User: How can a nanobody grip a small helical protein whose surface mixes greasy side chains with charged ones and exposed backbone? The target is bacterial small ribosomal subunit protein bS20.

Its sequence: MANIKSQIKRNRQNEKRRLRNRTVRGTARTAVNNARKVVETGKPESKEAVMKAISMLDKAAEKGVIHKNNAARRKSRLMKHLAALTGKSE

The starting nanobody: QVQLQESGGGLVQAGGSLRLSCAASGSTSNILLMGWYRQAPGKEREFVATIIRRGGTSYADSVKGRFTISRDNAKNTVYLQMNSLKPEDTAVYYCAVQVATFGPGFRIEDYWGQGTQVTVSS

The predicted pose of the binder on its target:
């Protein structure tokens, strides 16, 4: 059984990690939402927004913040959205 | 590979109109957006207008209300109707497209035309 000092240290580390993970997930979700919005507008920033979203999802998966299968599913949904904009959805 | 051919440039008096065309050929099935940029001598290339297949458009503030972008999806052709032209619209106008490659190795690539000169005299 771990002593009280060891438990306090673990609790602080767990909270710090939880906050970092929340930030990483939020950054990835924001990047995906922005990419979906920008491509709908036809703005020239569409390429950078899409590639940033994919990078953020990959980074979240590498850090173990989301499962790699979750990252793949979200990338696939973004790519389906892009394909619909090209007229390829059917 | 995508090839772009611009046409419709020329010399026009201030207040006049021109219509630019750009036809895309080659691997065109995954064009995300098509558009126009321009570059005046000694200046950086600047955004003019873009359009996506389903009709969403974006314009630079300097051309809103004067320029209209449209596209013919069947011909993979984009048009720029330029009305109320001003001497400051004088530039080489470039057609550009962004093309997606889906699946493994997803990427977006930019393709550019050779440019067409538009000159607006006062």
């Amino acid at each position: 059984m771990a002593n009280i000092k060891s438990q306090i240290k673990r609790n602080r580390q767990n909270e710090k990690r939880r906050l970092r993970n929340r930030t990483v997930r939020g950054t990835a979700r924001t990047a995906v939402n922005n990419a979906r919005k920008v491509v709908e507008t036809g703005k020239p920033e569409s390429k950078e927004a899409v590639m940033k979203a994919i990078s953020m999802l990959d980074k979240a998966a590498e850090k173990g913040v989301i499962h790699k299968n979750n990252a793949a599913r979200r990338k696939s949904r973004l790519m389906k959205h892009l394909a619909a904009l090209t007229g390829k959805s059917e | 590979q995508v090839q772009l051919q611009e046409s419709g440039g020329g010399l026009v008096q201030a207040g006049g109109s021109l219509r630019l065309s750009c036809a895309a050929s080659g691997s065109t099935s995954n064009i995300l957006l098509m558009g126009w940029y321009r570059q005046a001598p000694g200046k950086e290339r600047e955004f003019v207008a873009t359009i996506i297949r389903r009709g969403g458009t974006s314009y630079a503030d300097s051309v809103k209300g004067r320029f209209t972008i449209s596209r013919d999806n069947a011909k993979n052709t984009v048009y720029l109707q330029m009305n109320s032209l001003k001497p400051e619209d004088t530039a080489v106008y470039y057609c550009a497209v962004q093309v997606a490659t889906f699946g493994p190795g997803f990427r977006i690539e930019d393709y550019w035309g050779q440019g067409t000169q538009v000159t607006v005299s006062s």

Advisor: It has to cover nonpolar surface while finding partners for the polar groups it takes out of water. Every structure here, and every verdict on binding, comes from computational prediction rather than measurement. Numbering is sequential along each chain, without an antibody scheme.

In the starting model, the binder's CDR3 lies against target helices, from Lys47 to Ile54 and from Met79 to Ala83. CDR2 reaches the target's stretch from Glu40 to Lys43 and the helix end around Thr86, which CDR1 also meets. This design is the baseline until a variant beats it.

User: True or false: Phe102Gly, in CDR3, strengthens binding.

Advisor: False; predicted binding gets much weaker. The phenylalanine rests on the target's Met79, Leu82 and Ala83, and with glycine the complex cannot be modelled with confidence. The likely cause is losing a ring that covers this nonpolar helix face, perhaps along with a floppier loop.

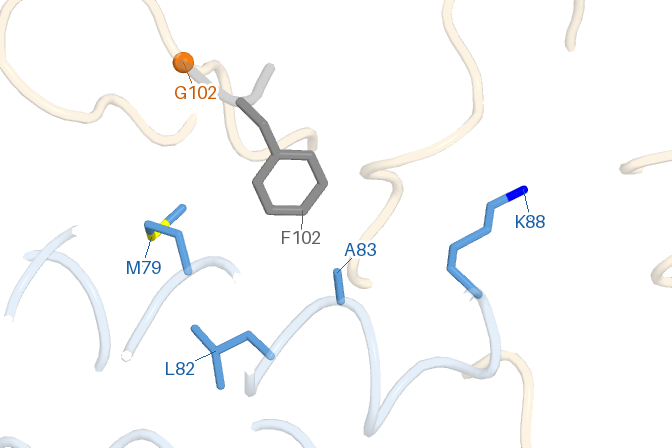
Phe102Gly near the target's Met79, Leu82, Ala83 and Lys88, with the old side chain gray, the new one orange and target residues blue. In every panel, a dashed line is a polar contact in that particular model; the description keeps to bonds found in a majority of the models.

User: Would swapping the baseline for Ser58Gly, in CDR2, improve our hit?

Advisor: No, it is a large predicted setback. Serine lies against the target's Lys43, while the glycine variant has no dependable binding arrangement. So small a contact hardly explains the drop; glycine may also loosen this part of the binder.

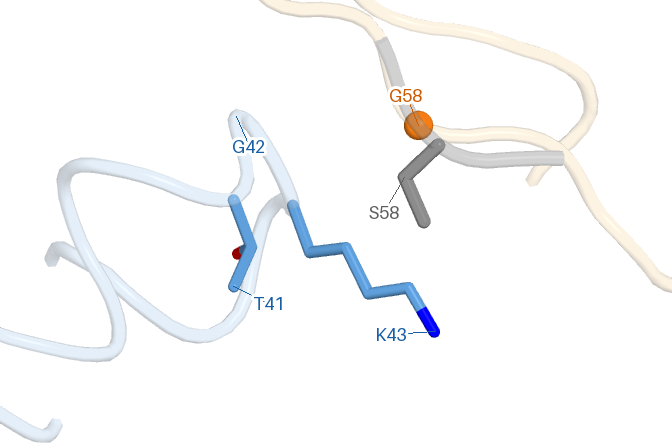
Ser58Gly beside the target's Thr41, Gly42 and Lys43.

User: Were the binder to carry Ile31Gly, in CDR1, how would it fare?

Advisor: Far worse than the baseline, by prediction. Both residues only graze the target's Thr86. The losses are elsewhere: the binder's Leu32 leaves the target's Leu82, and its Ile52 leaves the target's Glu40. This suggests that isoleucine helps hold the neighbouring loops in position.

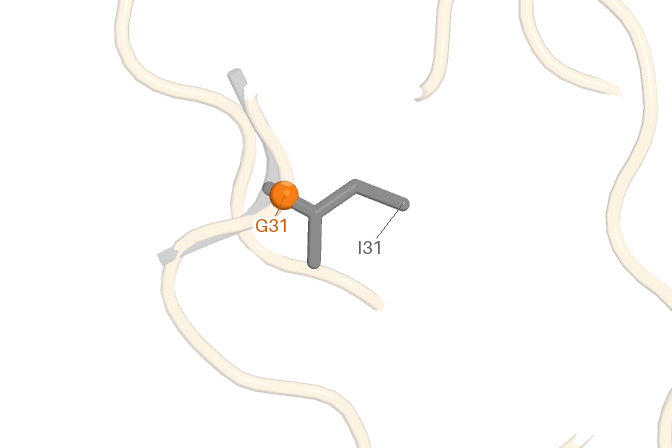
Ile31Gly, with no target residue near enough to be drawn.

User: Describe the predicted consequence of Arg53Gln, in CDR2.

Advisor: None. Arginine leans on the target's Thr86 and hydrogen-bonds to its backbone. Glutamine gives up the bond but touches both Thr86 and Gly87. Meanwhile the binder's Arg54 gains the target's Leu85, and its Leu32 loses Thr86. Neither the charge nor that bond seems essential, and the baseline stands.

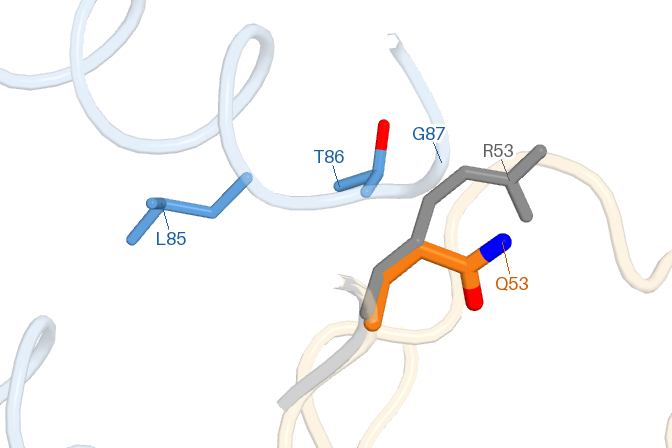
Arg53Gln next to the target's Leu85, Thr86 and Gly87.

User: In what direction, if any, would Gln98Glu, in CDR3, move binding?

Advisor: Steeply downward in the prediction. Glutamine hydrogen-bonds to the backbone of the target's Pro44, and glutamate leaves the binder's placement uncertain. The shapes are alike, but a carboxylate cannot donate a hydrogen bond to proline's carbonyl. Burying a charge beside that oxygen is probably costly, even with the target's Lys47 nearby.

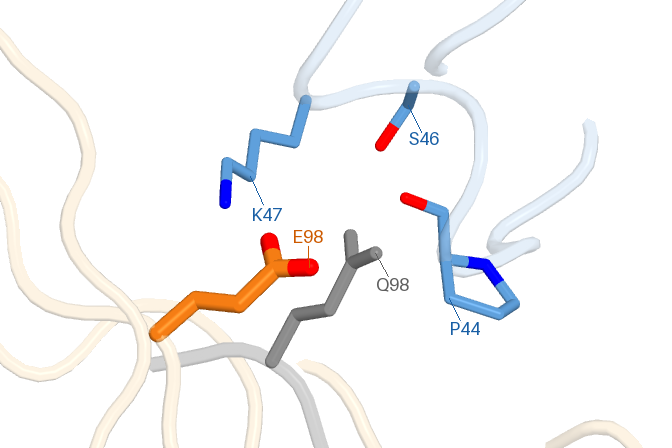
Gln98Glu with the target's Pro44, Ser46 and Lys47.

User: If we introduced Gln98Asn, should we expect the binder to improve?

Advisor: No, expect no meaningful change. The shorter amide loses the bond to the target's Pro44 and just brushes Lys47. The binder's Ile52 trades the target's Glu40 for Val39, its Arg54 and Ile108 gain the target's Leu85 and Met51 respectively, and its Leu32 loses the target's Leu82. The Pro44 bond thus looks dispensable, which points to charge as glutamate's problem. The baseline keeps glutamine.

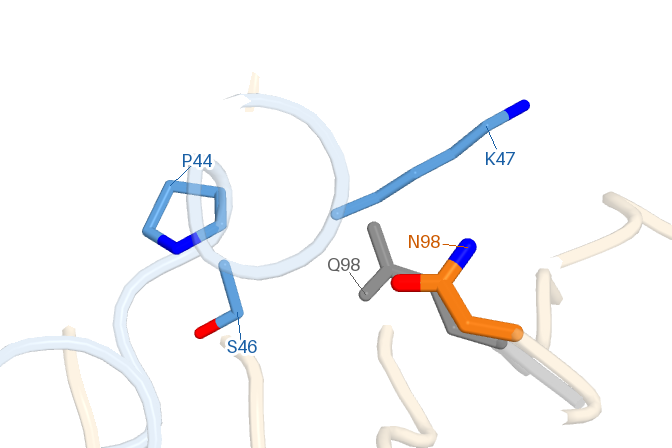
Gln98Asn with the target's Pro44, Ser46 and Lys47.

User: True or false: Phe102Trp strengthens binding.

Advisor: False; modelled binding gets weaker. Tryptophan keeps phenylalanine's contacts with the target's Met79, Leu82 and Ala83 and adds Lys88. However, the binder's Ile52 and Ser58 come away from the target's Glu40 and Lys43. The larger ring may shift the whole nanobody enough to unseat CDR2.

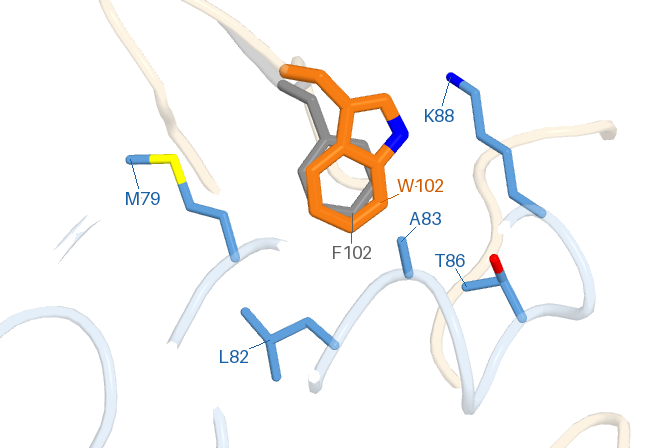
Phe102Trp against the target's Met79, Leu82, Ala83, Thr86 and Lys88.

User: Would replacing the baseline with the Gln98Tyr variant be a step forward?

Advisor: No, the prediction is a setback. Like glutamine, tyrosine bonds to the backbone of the target's Pro44, and it also presses on Pro44 and Lys47. But the backbone of the binder's Ile108 loses its hydrogen bond to Lys47. A bulky ring here plausibly disturbs how the rest of CDR3 sits.

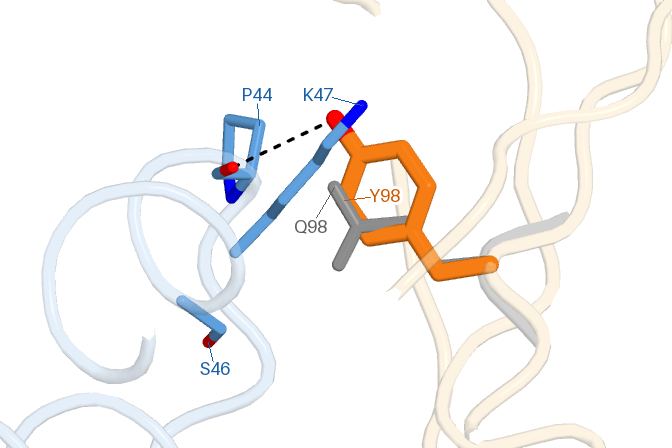
Gln98Tyr near the target's Pro44, Ser46 and Lys47.

User: How would a binder carrying Phe102Lys fare against the baseline?

Advisor: Likely far worse. The ring's contacts with the target's Met79, Leu82 and Ala83 give way to a complex that cannot be reliably placed. Lysine brings a flexible, charged chain to a greasy surface near the target's own Lys88. Taken with glycine and tryptophan, this suggests the spot wants a nonpolar group of about phenylalanine's size.

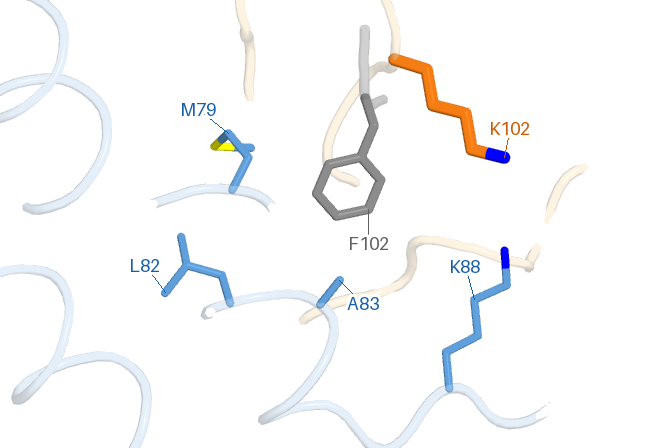
Phe102Lys near the target's Met79, Leu82, Ala83 and Lys88.

User: What is the predicted consequence of Thr50Phe, in CDR2?

Advisor: Decline, and a large one. Threonine hydrogen-bonds to the backbone of the target's Gly42; with phenylalanine, no convincing arrangement emerges. The ring has no hydroxyl to offer and is probably too big for such a close approach to the target's loop.

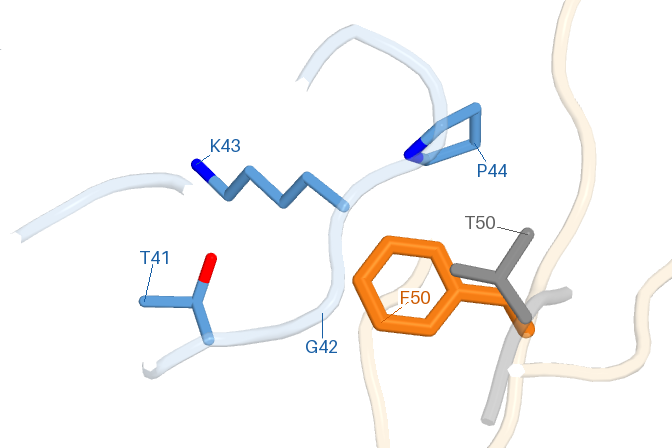
Thr50Phe by the target's Thr41, Gly42, Lys43 and Pro44.

User: Which way, if any, would Phe106Asp, in CDR3, move binding?

Advisor: Sharply downward, as computed. This phenylalanine nestles between the target's helices, among Val50, Met51, Ile54, Met79 and Leu82. With aspartate, the model finds no trustworthy fit. A short, charged side chain would leave that hydrophobic groove unfilled and be costly to strip of water.

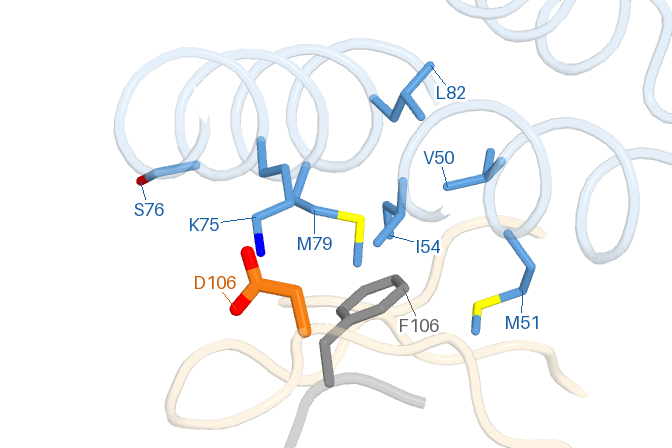
Phe106Asp among the target's Val50, Met51, Ile54, Lys75, Ser76, Met79 and Leu82.

User: If we introduced Phe106Gln, should we expect an improvement?

Advisor: No, expect a decline, though a smaller one than with aspartate. Of the ring's partners on the target, glutamine keeps only Met79, and it picks up Lys75. The binder's Arg54 gains the target's Leu85. The binder's Gln98 now touches the target's Lys47 and bonds to its backbone, while the binder's Ile108 loses its bond to that lysine. A neutral amide seems easier to accommodate than a charge, but still fails to fill the groove.

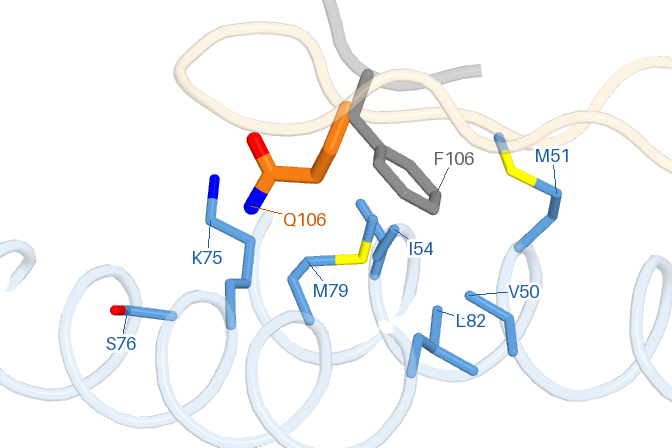
Phe106Gln among the target's Val50, Met51, Ile54, Lys75, Ser76, Met79 and Leu82.

User: True or false: Arg53Pro strengthens binding.

Advisor: True, predicted binding improves, and this variant becomes the baseline. Proline drops arginine's bond to the backbone of the target's Thr86 and rests on Thr86 and Gly87. The binder's Ile52 gains the target's Thr41 and Gly42, and its Arg54 forms a backbone-to-backbone hydrogen bond with the target's Leu85. Glutamine touches the same residues as proline without benefit, so the gain may come from proline fixing CDR2 in a suitable shape.

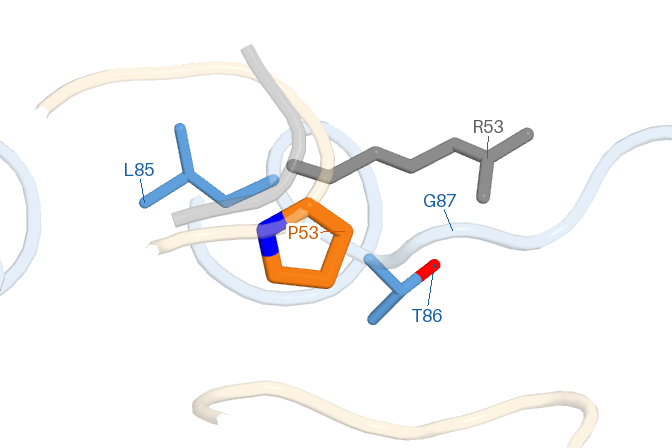
Arg53Pro next to the target's Leu85, Thr86 and Gly87.

User: Would adding Gly103Phe, in CDR3, to this baseline improve our hit?

Advisor: No, it is a predicted setback. Glycine skims the target's Met79, whereas phenylalanine finds no lasting contact, and the binder's Ile52 loses the target's Thr41. The ring buries nothing useful, and the loop may need glycine's backbone freedom to turn between the binder's Phe102 and Phe106.

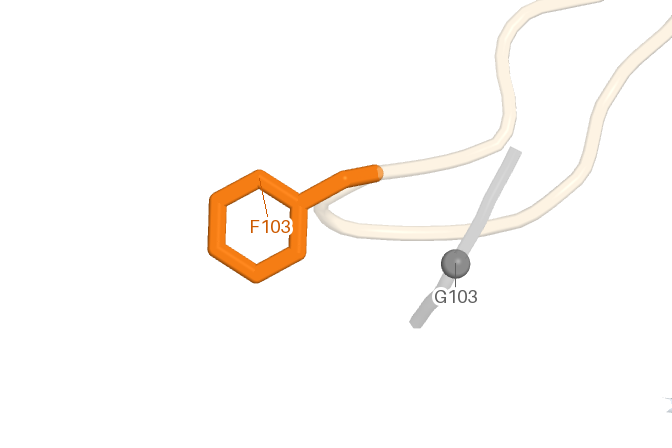
Gly103Phe, with no target residue within drawing range.

User: Were the binder to carry Ile52Asn, in CDR2, how would it fare?

Advisor: Likely better, so it joins Pro53 in the baseline. Isoleucine lies against the target's Glu40, Thr41 and Gly42. Asparagine keeps the Gly42 contact and hydrogen-bonds to the backbone of Val39 and Glu40. Carbonyls at a helix end often lack partners, which would explain why an amide suits this spot. The binder's Leu33 and Thr50 also gain the target's Pro44, and its Pro53 gains the target's Leu85, although its Arg54 loses the backbone bond to Leu85.

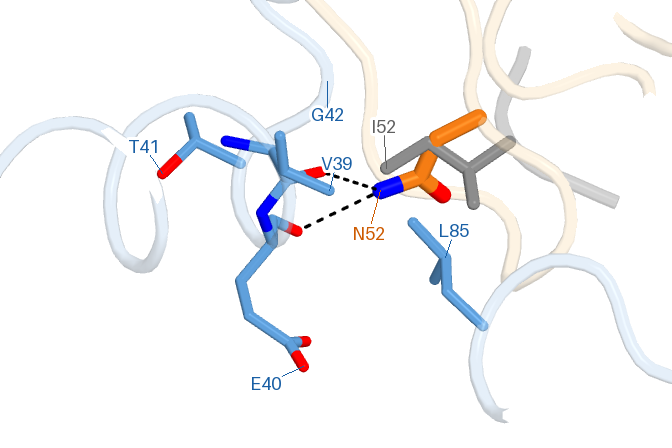
Ile52Asn with the target's Val39, Glu40, Thr41, Gly42 and Leu85.

User: Give a verdict on the predicted effect of Asn30Ile, in CDR1.

Advisor: Decline. Asparagine bonds to the target's Lys88 in the starting model, but in this baseline it merely grazes the target's Thr86. Isoleucine makes firmer contact with Thr86, yet the binder's Thr57 and Ile108 lose their backbone hydrogen bonds to the target's Thr41 and Lys47. The local gain may tilt the binder at the expense of distant contacts.

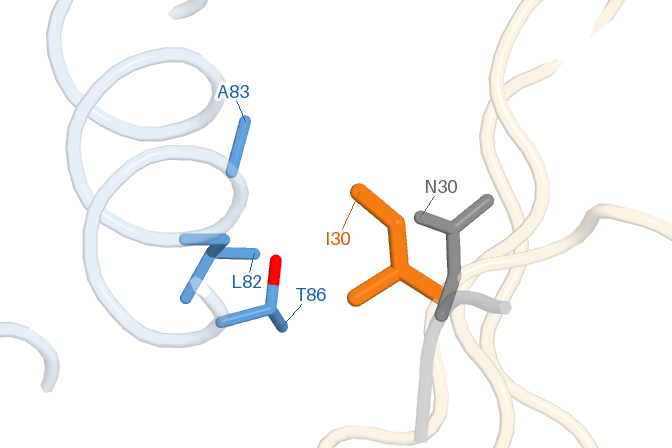
Asn30Ile near the target's Leu82, Ala83 and Thr86.

User: In what direction, if any, would Thr57Ile, just along from Arg54 in CDR2, move binding?

Advisor: No direction; predicted binding stays put, and the baseline keeps threonine. Both residues make the same backbone-to-backbone hydrogen bond with the target's Thr41, which is presumably why the side chain swap matters little. The binder's Ser58 gains a bond to the backbone of the target's Gly42, without evident benefit.

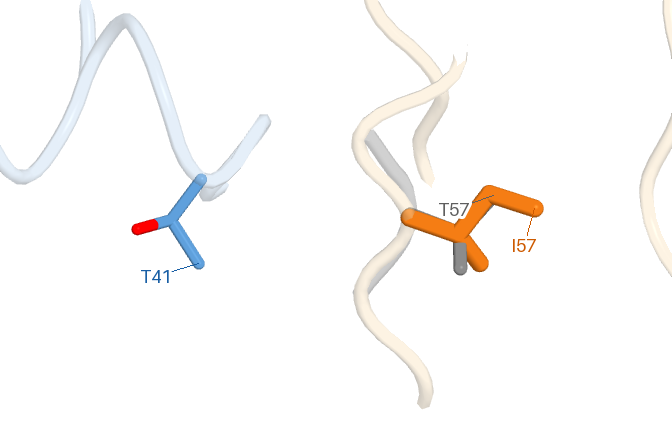
Thr57Ile beside the target's Thr41.

User: Which design comes out best overall?

Advisor: The one carrying Arg53Pro and Ile52Asn. It is predicted to bind far better than the start, and its interface is modelled with confidence.

Its sequence: QVQLQESGGGLVQAGGSLRLSCAASGSTSNILLMGWYRQAPGKEREFVATINPRGGTSYADSVKGRFTISRDNAKNTVYLQMNSLKPEDTAVYYCAVQVATFGPGFRIEDYWGQGTQVTVSS

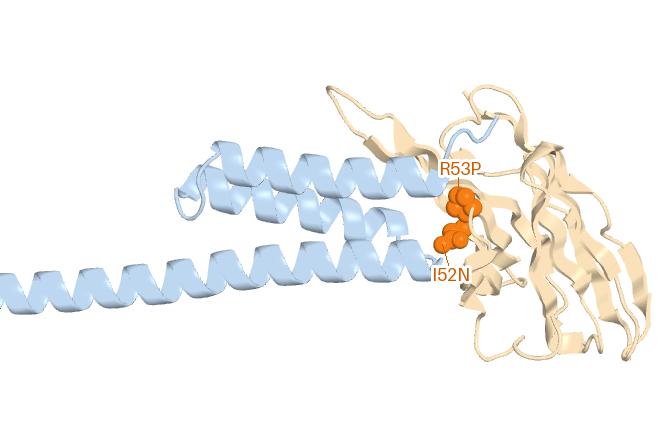
The final complex, with the target pale blue, the binder pale orange and the side chains that differ from the start as orange spheres.

User: So what does this target want from a binder?

Advisor: The predictions favor a hydrophobic anchor in CDR3, with Phe106 in the groove between the target's helices and Phe102 across the target's Met79, Leu82 and Ala83. Beside them, the binder's Ile108 and Asp110 hold the target's Lys47 through a backbone hydrogen bond and a salt bridge, though neither is tested by an edit. Binder position 98 does best with a neutral amide.

In CDR2, they favor compact polar residues facing the target's backbone from Val39 to Gly42, notably Thr50 and Asn52, with a rigid Pro53 against the target's Leu85 and Thr86. The binder's Arg54 adds a salt bridge to the target's Glu40 in the final model, and position 57 bonds through its backbone.

On the binder, they argue against charge at 98, 102 or 106, a polar residue at 106, glycine at 31, 58 or 102, and isoleucine at 30. They also disfavor large rings at 50, 98 or 103 and a bigger one at 102, since extra contact in one place can cost the fit elsewhere.